# Side-chain replacements in an antibody Fv against a bacterial nucleotidyl transferase domain

The target is a bacterial polymerase nucleotidyl transferase domain-containing protein: MALSKDEVIRIANAFLETIRDKQNVRQAYLFGSFAKGTAKPYGDVDLAIVLASSDSSEESPFDESFRIFHEAQEYNSLLEVVCFRQEEFDQDGGAIVKKIKQEGIRLI

The starting Fv is: VH: EVKLVESEGGLVQPGSSMKFSCTASGFTFSKRSMAWVRQVPGKGLEWVANIYPGGSYKDYLDSLKSRFIISRDNAKNILYLQMSSLKSEDTATYYCARIDDWYPMGYWGQGTTLTVSS VL: DIVMTQSQKFMSTSVGDRVSVTCKASQNINTRLAWYQQKPGQSPKALIYSASTRISGVPDRFTGSGSGTDFTLTINNVQSEDLAYFCQQDFTFFLTFGGGTKLEIK

Here is the predicted structure of the unmutated complex.
């Protein structure tokens, strides 16, 4: 079954709701083909999550990203999460961060 | 001081099983992701598997995931690698590694050698 | 899987030279790249993370640069020893390594 853009947004938002109470999520973007309107059936749903710096967190930045990626896959196997730290996303995140900001749909 | 000490290696026949352990000290083991990395002669370093601090999430090199199982005992501070259906291409030095906050492998064990030979 | 390619497996150089070790990712990995040094018979030692940040205690003759897909470790004032250098991406949780580059001191 092909997913509409609205269905993809609902899936992403629903997943984000499962983690917002436990995570310091600063920003989130839908990006890739669904954000641009060029999606094919059964394509991945690319979700960028920008996390606060974890100075006070007991979980390392790597481990936080590792967990969120797998929680997303468990929630819906189409979700392809990429986590960024705030400082990485703000400064020079390279071409991928620029595309997310330019072409992405902001969800948070 | 962070220390990672792998169990002794061995020489085994193809089709055998073997289990490596890695004893960790000098840090809160239960709060860190851990990895196994191997160095196959002639191929350099090859990532094998990761495991999340609680043990709930694991990732494997695709070619190995049907035969290799990473696990951990957080009460004893031990990381494990269970290897089954061993093949000659599994011959390598195996390293236990800790995944750090900002870079993946800041602490490595000294390595342990598996030889799979008929 | 993200494939990390170090196109030169061996590089001949001399003590005091400046050399550049390159690493290419099969897709954009932002700055999620680490560099390791390995001496024969020893475990690898991390030098640089996030493409350009030196780990504490690493001499400043090692510099990392690049983002996206093309990365470089520059080694100034090469020291005597046959050493290998590996790149690794951590953009995904399949923490793939490059094939390595060995310096041969002439």
């Amino acid at each position: 079954m092909a997913l509409s853009k609205d269905e993809v947004i609902r899936i992403a938002n629903a997943f984000l709701e499962t983690i917002r109470d436990k995570q310091n999520v600063r920003q989130a973007y839908l990006f890739g083909s669904f954000a641009k309107g060029t999606a094919k059936p059964y394509g991945d749903v690319d979700l960028a999550i920008v996390l606060a710096s974890s100075d006070s967190s007991e979980e390392s930045p790597f481990d936080e990203s590792f967990r969120i990626f797998h929680e997303a896959q468990e929630y819906n196997s189409l979700l392809e999460v990429v986590c960024f730290r705030q400082e990485e996303f703000d400064q020079d995140g390279g071409a991928i961060v620029k595309k997310i900001k330019q072409e992405g749909i902001r969800l948070i | 001081e962070v220390k990672l000490v792998e169990s002794e290696g061995g020489l085994v026949q193809p089709g055998s099983s073997m289990k490596f352990s890695c004893t960790a000290s000098g840090f809160t083991f239960s709060k860190r992701s851990m990895a196994w990395v191997r160095q196959v002669p002639g191929k350099g370093l090859e990532w094998v598997a990761n495991i999340y601090p609680g043990g709930s999430y694991k990732d494997y090199l695709d070619s190995l995931k049907s035969r290799f199982i990473i696990s951990r005992d957080n009460a004893k501070n031990i990381l494990y690698l269970q290897m089954s259906s061993l093949k000659s291409e599994d011959t390598a030095t195996y390293y236990c590694a800790r995944i750090d906050d900002w870079y993946p492998m800041g602490y490595w064990g000294q390595g342990t050698t598996l030889t799979v030979s008929s | 899987d993200i494939v990390m390619t170090q196109s030169q497996k061996f590089m001949s150089t001399s003590v005091g030279d400046r050399v550049s070790v390159t690493c290419k990712a099969s897709q954009n990995i932002n700055t999620r790249l680490a560099w390791y040094q390995q001496k024969p018979g020893q475990s690898p030692k991390a030098l640089i993370y996030s493409a350009s940040t030196r780990i504490s205690g690493v001499p400043d003759r090692f510099t990392g640069s690049g983002s996206g897909t093309d990365f470089t470790l520059t080694i100034n004032n090469v020291q005597s020893e046959d050493l290998a250098y590996f790149c690794q991406q951590d953009f995904t949780f399949f923490l793939t390594f490059g094939g390595g580059t060995k310096l041969e001191i002439k």

The site is largely helical. Target Phe62, Phe66, Phe69, Val82 and Ile96 offer hydrophobic surface, while target Glu58, Asp63, His70, Glu74 and Glu88 offer polar partners. Numbering is sequential along each chain, and binder residues are marked heavy or light. Each mutant is compared with the incumbent, the best design so far. All structures and binding effects here are predictions, not experimental findings.

## 1. CDR-H2 and L1

The predicted outcome of heavy p.Tyr57Ile/light p.Asn30Asp is a loss of binding. Heavy Ile57 still lies against target Phe66, Arg67 and His70, but lacks the hydroxyl that bonds to target Glu74. Light Asp30 trades a hydrogen bond to the target backbone at Gly94 for bonds at Ala95 and Ile96. Either replacement could be responsible.

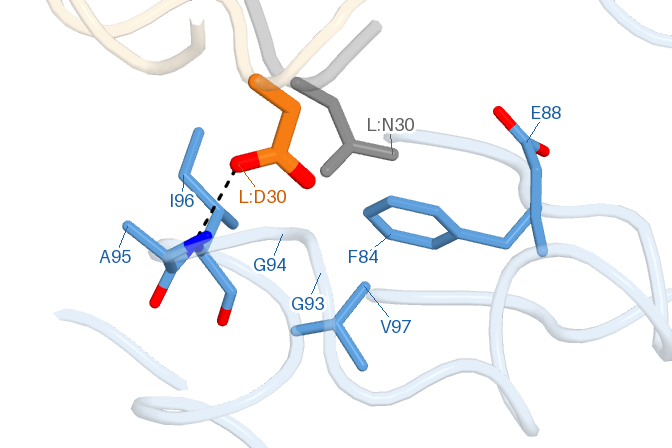
Light p.Asn30Asp near target Gly94, Ala95 and Ile96, with the old side chain gray, the new orange and the target blue. Throughout, dashed lines are the polar contacts of just the one model drawn; the discussion ignores those that don't recur across predictions.

## 2. CDR-H2, H3 and L3

With heavy p.Gly54Asp/p.Tyr57Gly/p.Trp102Asn and light p.Phe93Tyr in place, the binder is predicted to fall far below the incumbent. Heavy Gly57 only grazes the target, and heavy Asn102 gives up the tryptophan's packing against target Pro61 and Arg85. Light Tyr93 adds a bond to the backbone of target Ser65, while heavy Asp54 makes no lasting contact. The lost aromatic rings probably dominate.

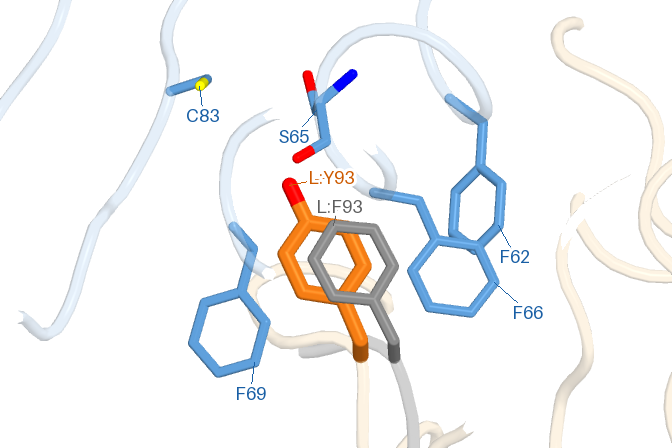
Light p.Phe93Tyr beside target Phe62, Ser65, Phe66 and Phe69.

## 3. CDR-H1 and H2

The heavy p.Ser33Asp/p.Tyr57Ser mutant is expected to perform far worse than the incumbent, and no reliable complex emerges. Heavy Ser33 originally hydrogen-bonds to target Asp63, so aspartate would plausibly introduce charge repulsion. Heavy Ser57 is probably too short to reach target Glu74.

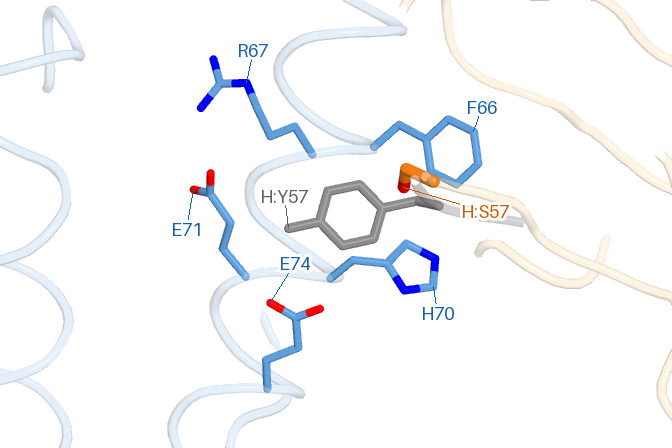
Heavy p.Tyr57Ser, laid onto the incumbent's pose, near target His70 and Glu74.

## 4. CDR-H1, H3 and L3

The complex carrying heavy p.Ser33Tyr/p.Asp101Gly and light p.Phe93Val/p.Leu95Gln is modelled as far weaker than the incumbent's. Its geometry is uncertain, leaving only the old contacts as a guide. Heavy Tyr33 may crowd target Asp63, heavy Gly101 has no side chain to offer target Ser60 and Pro61, and both light replacements may reduce hydrophobic cover for target Phe62.

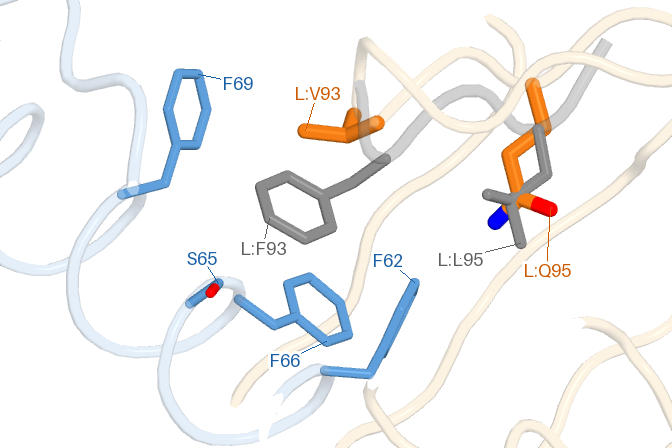
Light p.Phe93Val/p.Leu95Gln, laid onto the incumbent's pose, near target Phe62, Phe66 and Phe69.

## 5. CDR-H1, L1 and L3

The computed outcome of heavy p.Arg32Lys/p.Ser33Asp and light p.Thr31Tyr/p.Phe91Ser is a large loss of binding. The mutant cannot be placed with confidence. An acid again replaces the partner of target Asp63, and light Ser91 lacks the ring that covers target Val82 and Ile96. Heavy Arg32 and light Thr31 are peripheral, making their replacements less obvious causes.

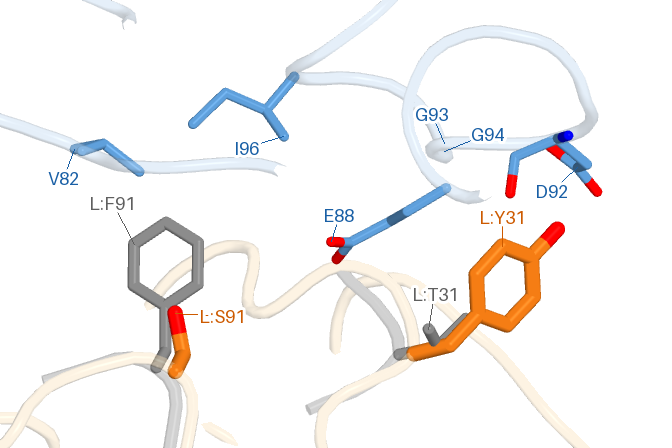
Light p.Thr31Tyr/p.Phe91Ser, laid onto the incumbent's pose, near target Val82, Glu88 and Ile96.

## 6. CDR-H2 and L3

With heavy p.Lys58Ile/light p.Phe93Pro in place, the binder is predicted to outbind the incumbent. Light Pro93 keeps contact with target Phe66 and Phe69 but releases target Phe62 and Ser65, and heavy Ile58 has no stable partner. Light Asn30 gains bonds to the target backbone at Ala95 and Ile96, although CDR-H2 loses some contacts. Proline may stiffen its loop favorably, but neither replacement is tested alone. Both are carried forward.

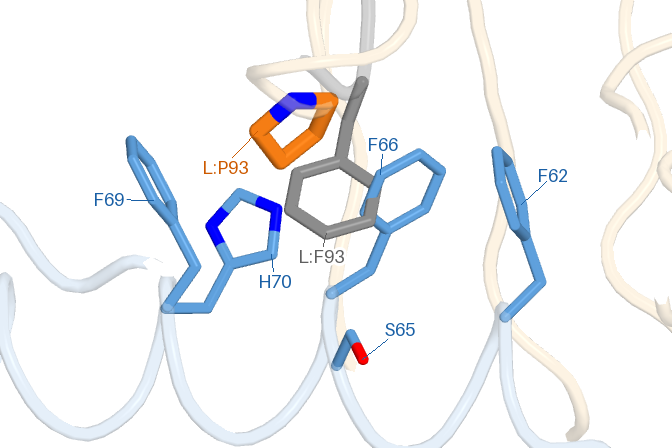
Light p.Phe93Pro beside target Phe62, Phe66 and Phe69.

## 7. CDR-H2, H3 and L3

The mutant with heavy p.Tyr52Lys/p.Ile99Val/p.Asp101Phe and light p.Leu95Ile is expected to perform far worse than the incumbent. No dependable binding mode is found. Heavy Lys52 puts a charge where a ring meets target Phe66, a likely mismatch. The other replacements reshape side chains touching target Pro61, Phe62 and Phe66, and may contribute.

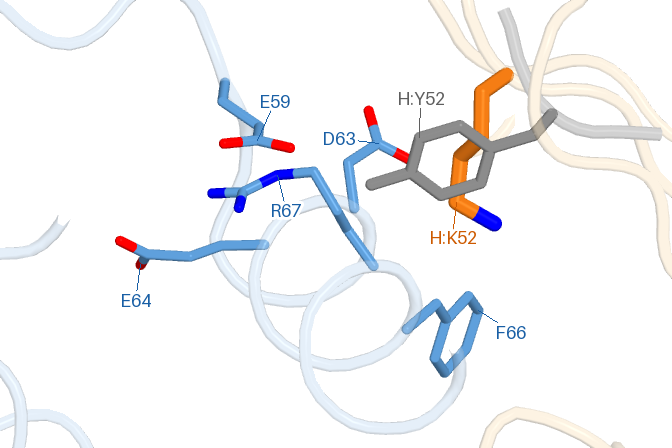
Heavy p.Tyr52Lys near target Asp63, Phe66 and Arg67.

## 8. CDR-H3, L1 and L3

The complex carrying heavy p.Asp101Glu and light p.Thr31Ser/p.Pro93Lys/p.Phe94Tyr is modelled as less tight than the incumbent's. Heavy Glu101 gains a main-chain hydrogen bond with target Phe62, but light Lys93 leaves target Phe66, light Tyr94 leaves target Phe69, and light Ser31 is disengaged. The bond from heavy Tyr57 to target Glu74 also disappears. These losses seem to outweigh renewed CDR-H2 contacts with target Phe66 and Arg67.

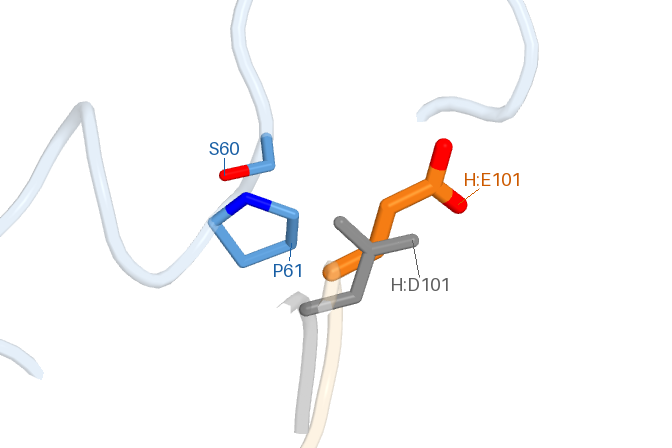
Heavy p.Asp101Glu beside target Ser60 and Pro61.

## 9. CDR-H1 and L1

The predicted outcome of heavy p.Arg32Thr/light p.Arg32Ser is a large loss of binding, with no well-defined complex. Heavy Arg32 only brushes the target, whereas light Arg32 forms a salt bridge with target Glu88 and bonds to the backbone of target Cys83. Serine has neither that charge nor that reach, so the light replacement is the likelier cause, though it is not isolated.

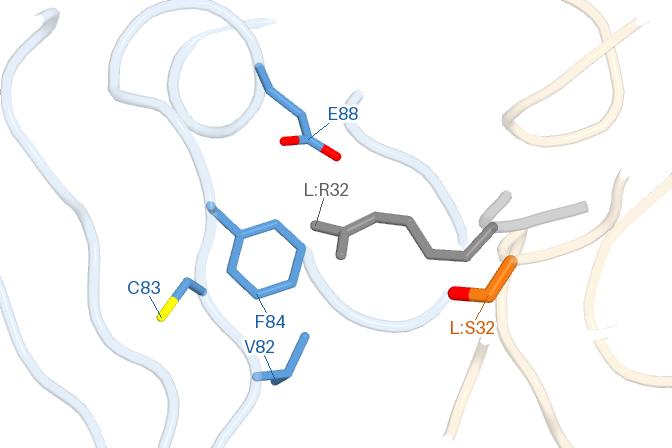
Light p.Arg32Ser, laid onto the incumbent's pose, near target Cys83 and Glu88.

## 10. CDR-H2, H3 and L3

With heavy p.Tyr52Ile/p.Asp100Asn and light p.Pro93His/p.Leu95Val in place, the binder is predicted to trail the incumbent by far. Its placement is unresolved. In the incumbent, heavy Asp100 is marginal, but heavy Tyr52, light Pro93 and light Leu95 all meet target Phe66. Changing them together may spoil the fit around that ring.

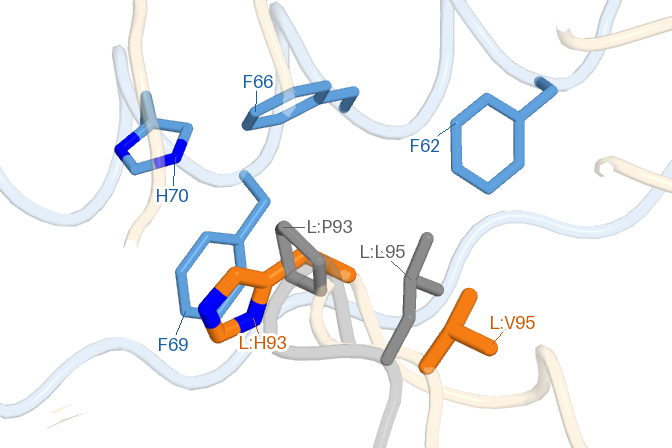
Light p.Pro93His/p.Leu95Val near target Phe62, Phe66 and Phe69.

## 11. CDR-H3, L1 and L3

The mutant with heavy p.Asp100Gly/p.Trp102Tyr and light p.Asn28Phe/p.Asp90Tyr is expected to perform better than the incumbent. Light Phe28 and Tyr90 keep their predecessors' partners, target Ile96 and Phe62, but present rings that plausibly suit these hydrophobic residues better. Heavy Gly100 removes another charge near target Phe62, whose backbone now bonds to that of heavy Asp101. Packing at heavy 102 shifts from target Arg85 to Pro61. The replacements are carried forward together, their separate contributions unknown.

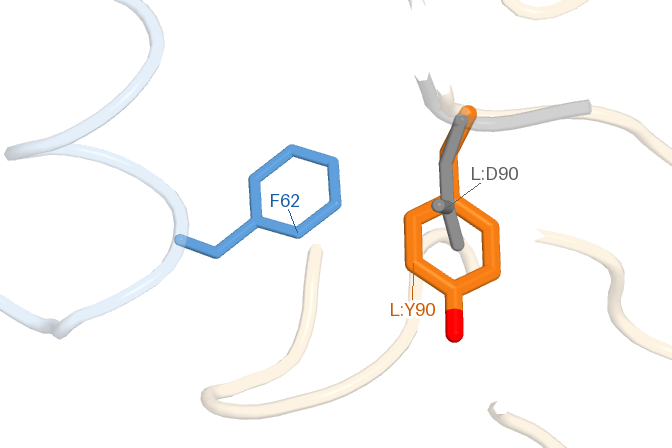
Light p.Asp90Tyr beside target Phe62.

## 12. CDR-H1 and L3

The complex carrying heavy p.Arg32Ser/light p.Phe91Val is modelled as much weaker than the incumbent's. Light Val91 retains target Val82 but no longer reaches target Ile96, and light Leu95 moves from target Phe62 to Phe66. Heavy Ser32 loses only faint contacts. Size at light 91 may matter, although heavy Arg32 could also support its own loop.

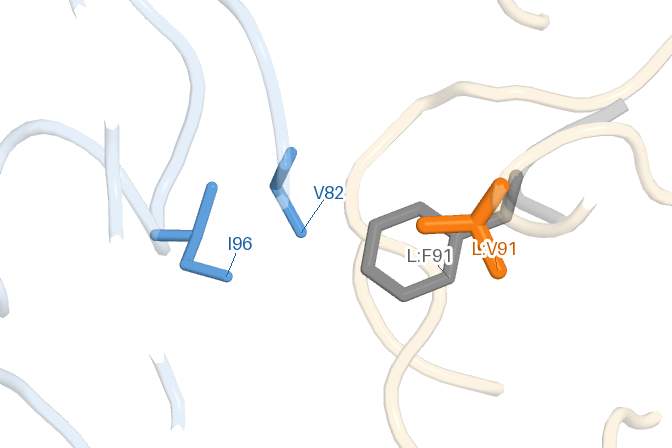
Light p.Phe91Val beside target Val82 and Ile96.

## 13. CDR-H2

The computed outcome of heavy p.Tyr57Ser/p.Asp59Thr is a large loss of binding. Heavy Ser57 still touches target His70 but loses target Glu71 and Glu74. Heavy Thr59 exchanges a hydrogen bond to target His70 for packing against target Phe66. The remaining contacts apparently cannot replace the ring and the hydrogen bonds.

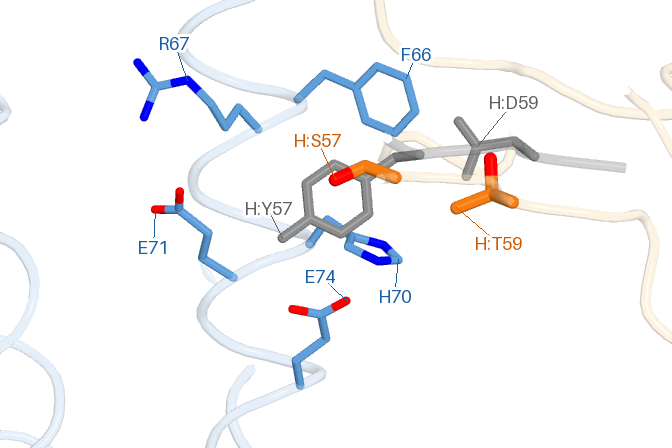
Heavy p.Tyr57Ser/p.Asp59Thr near target Phe66, His70, Glu71 and Glu74.

## 14. CDR-H2 and L3

With heavy p.Tyr57Gly/light p.Pro93Thr in place, the binder is predicted to underperform the incumbent severely. No trustworthy structure results. Glycine removes the side chain spanning target His70, Glu71 and Glu74, and threonine may loosen the loop facing target Phe66 and Phe69.

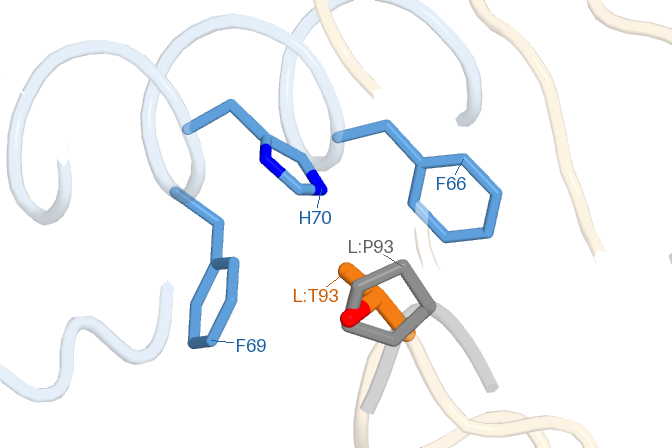
Light p.Pro93Thr near target Phe66, Phe69 and His70.

## 15. CDR-H3 and L3

The heavy p.Ile99Asn/light p.Phe94Leu mutant is expected to perform better than the incumbent. Heavy Asn99 rests against target Phe62 as isoleucine does, and light Leu94 gives up a glancing contact with target Phe69. These contacts do not explain the gain, though a new hydrogen bond from heavy Tyr102 to target Ser54 may contribute. Both replacements are kept.

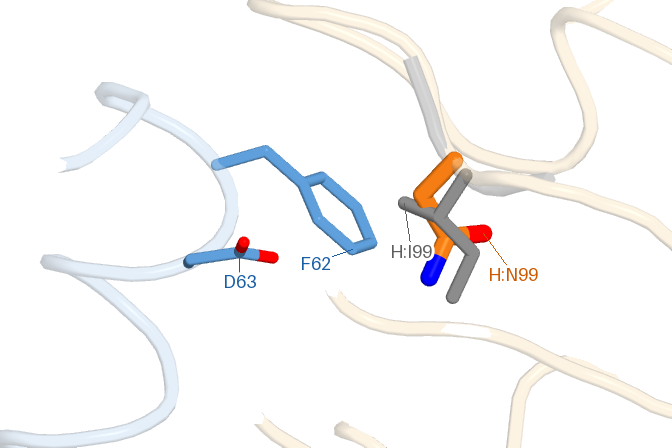
Heavy p.Ile99Asn beside target Phe62 and Asp63.

## The resulting design and the target's preferences

Mutant 15 is the best design overall and is predicted to bind far better than the start. It carries heavy p.Lys58Ile/p.Ile99Asn/p.Asp100Gly/p.Trp102Tyr and light p.Asn28Phe/p.Asp90Tyr/p.Phe93Pro/p.Phe94Leu, and its interface is modelled with confidence.

Its sequence is: VH: EVKLVESEGGLVQPGSSMKFSCTASGFTFSKRSMAWVRQVPGKGLEWVANIYPGGSYIDYLDSLKSRFIISRDNAKNILYLQMSSLKSEDTATYYCARNGDYYPMGYWGQGTTLTVSS VL: DIVMTQSQKFMSTSVGDRVSVTCKASQFINTRLAWYQQKPGQSPKALIYSASTRISGVPDRFTGSGSGTDFTLTINNVQSEDLAYFCQQYFTPLLTFGGGTKLEIK

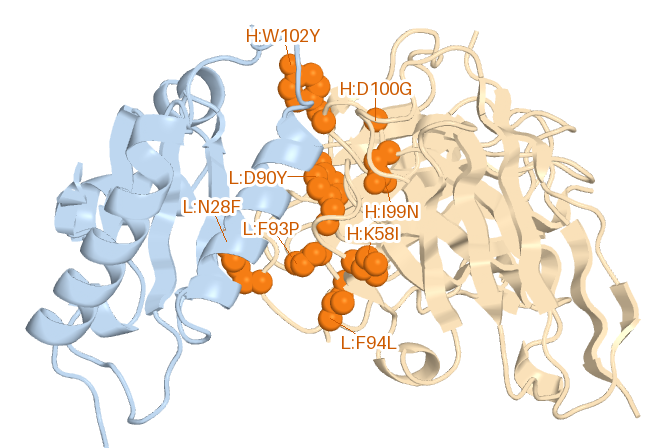
The final complex, with the target pale blue, the binder pale orange and side chains that differ from the start as orange spheres.

The predictions favor largely hydrophobic, uncharged cover for the target's nonpolar residues. Light Tyr90 and Leu95, with heavy Asn99 and Pro104, surround target Phe62. Heavy Tyr52 and light Pro93 meet target Phe66, the proline also reaching target Phe69. Aromatic rings at light 91 and 28 cover target Val82 and Ile96.

Around this core, they favor matched polar partners. Heavy Tyr57 supplies both a ring for target His70 and a hydroxyl for target Glu74, and every mutant lacking it fares worse. Heavy Lys31 and light Arg32 pair with target Glu58 and Glu88, while heavy Ser33, Asp59 and Tyr102 bond to target Asp63, His70 and Ser54, respectively.

Because every mutant combines replacements, these preferences remain inferences. Within that limit, the predictions argue against shrinking heavy Tyr57 or light Phe91, removing the ring of heavy Tyr52, placing an acidic or bulky residue at heavy 33, and giving up Arg32 in either chain.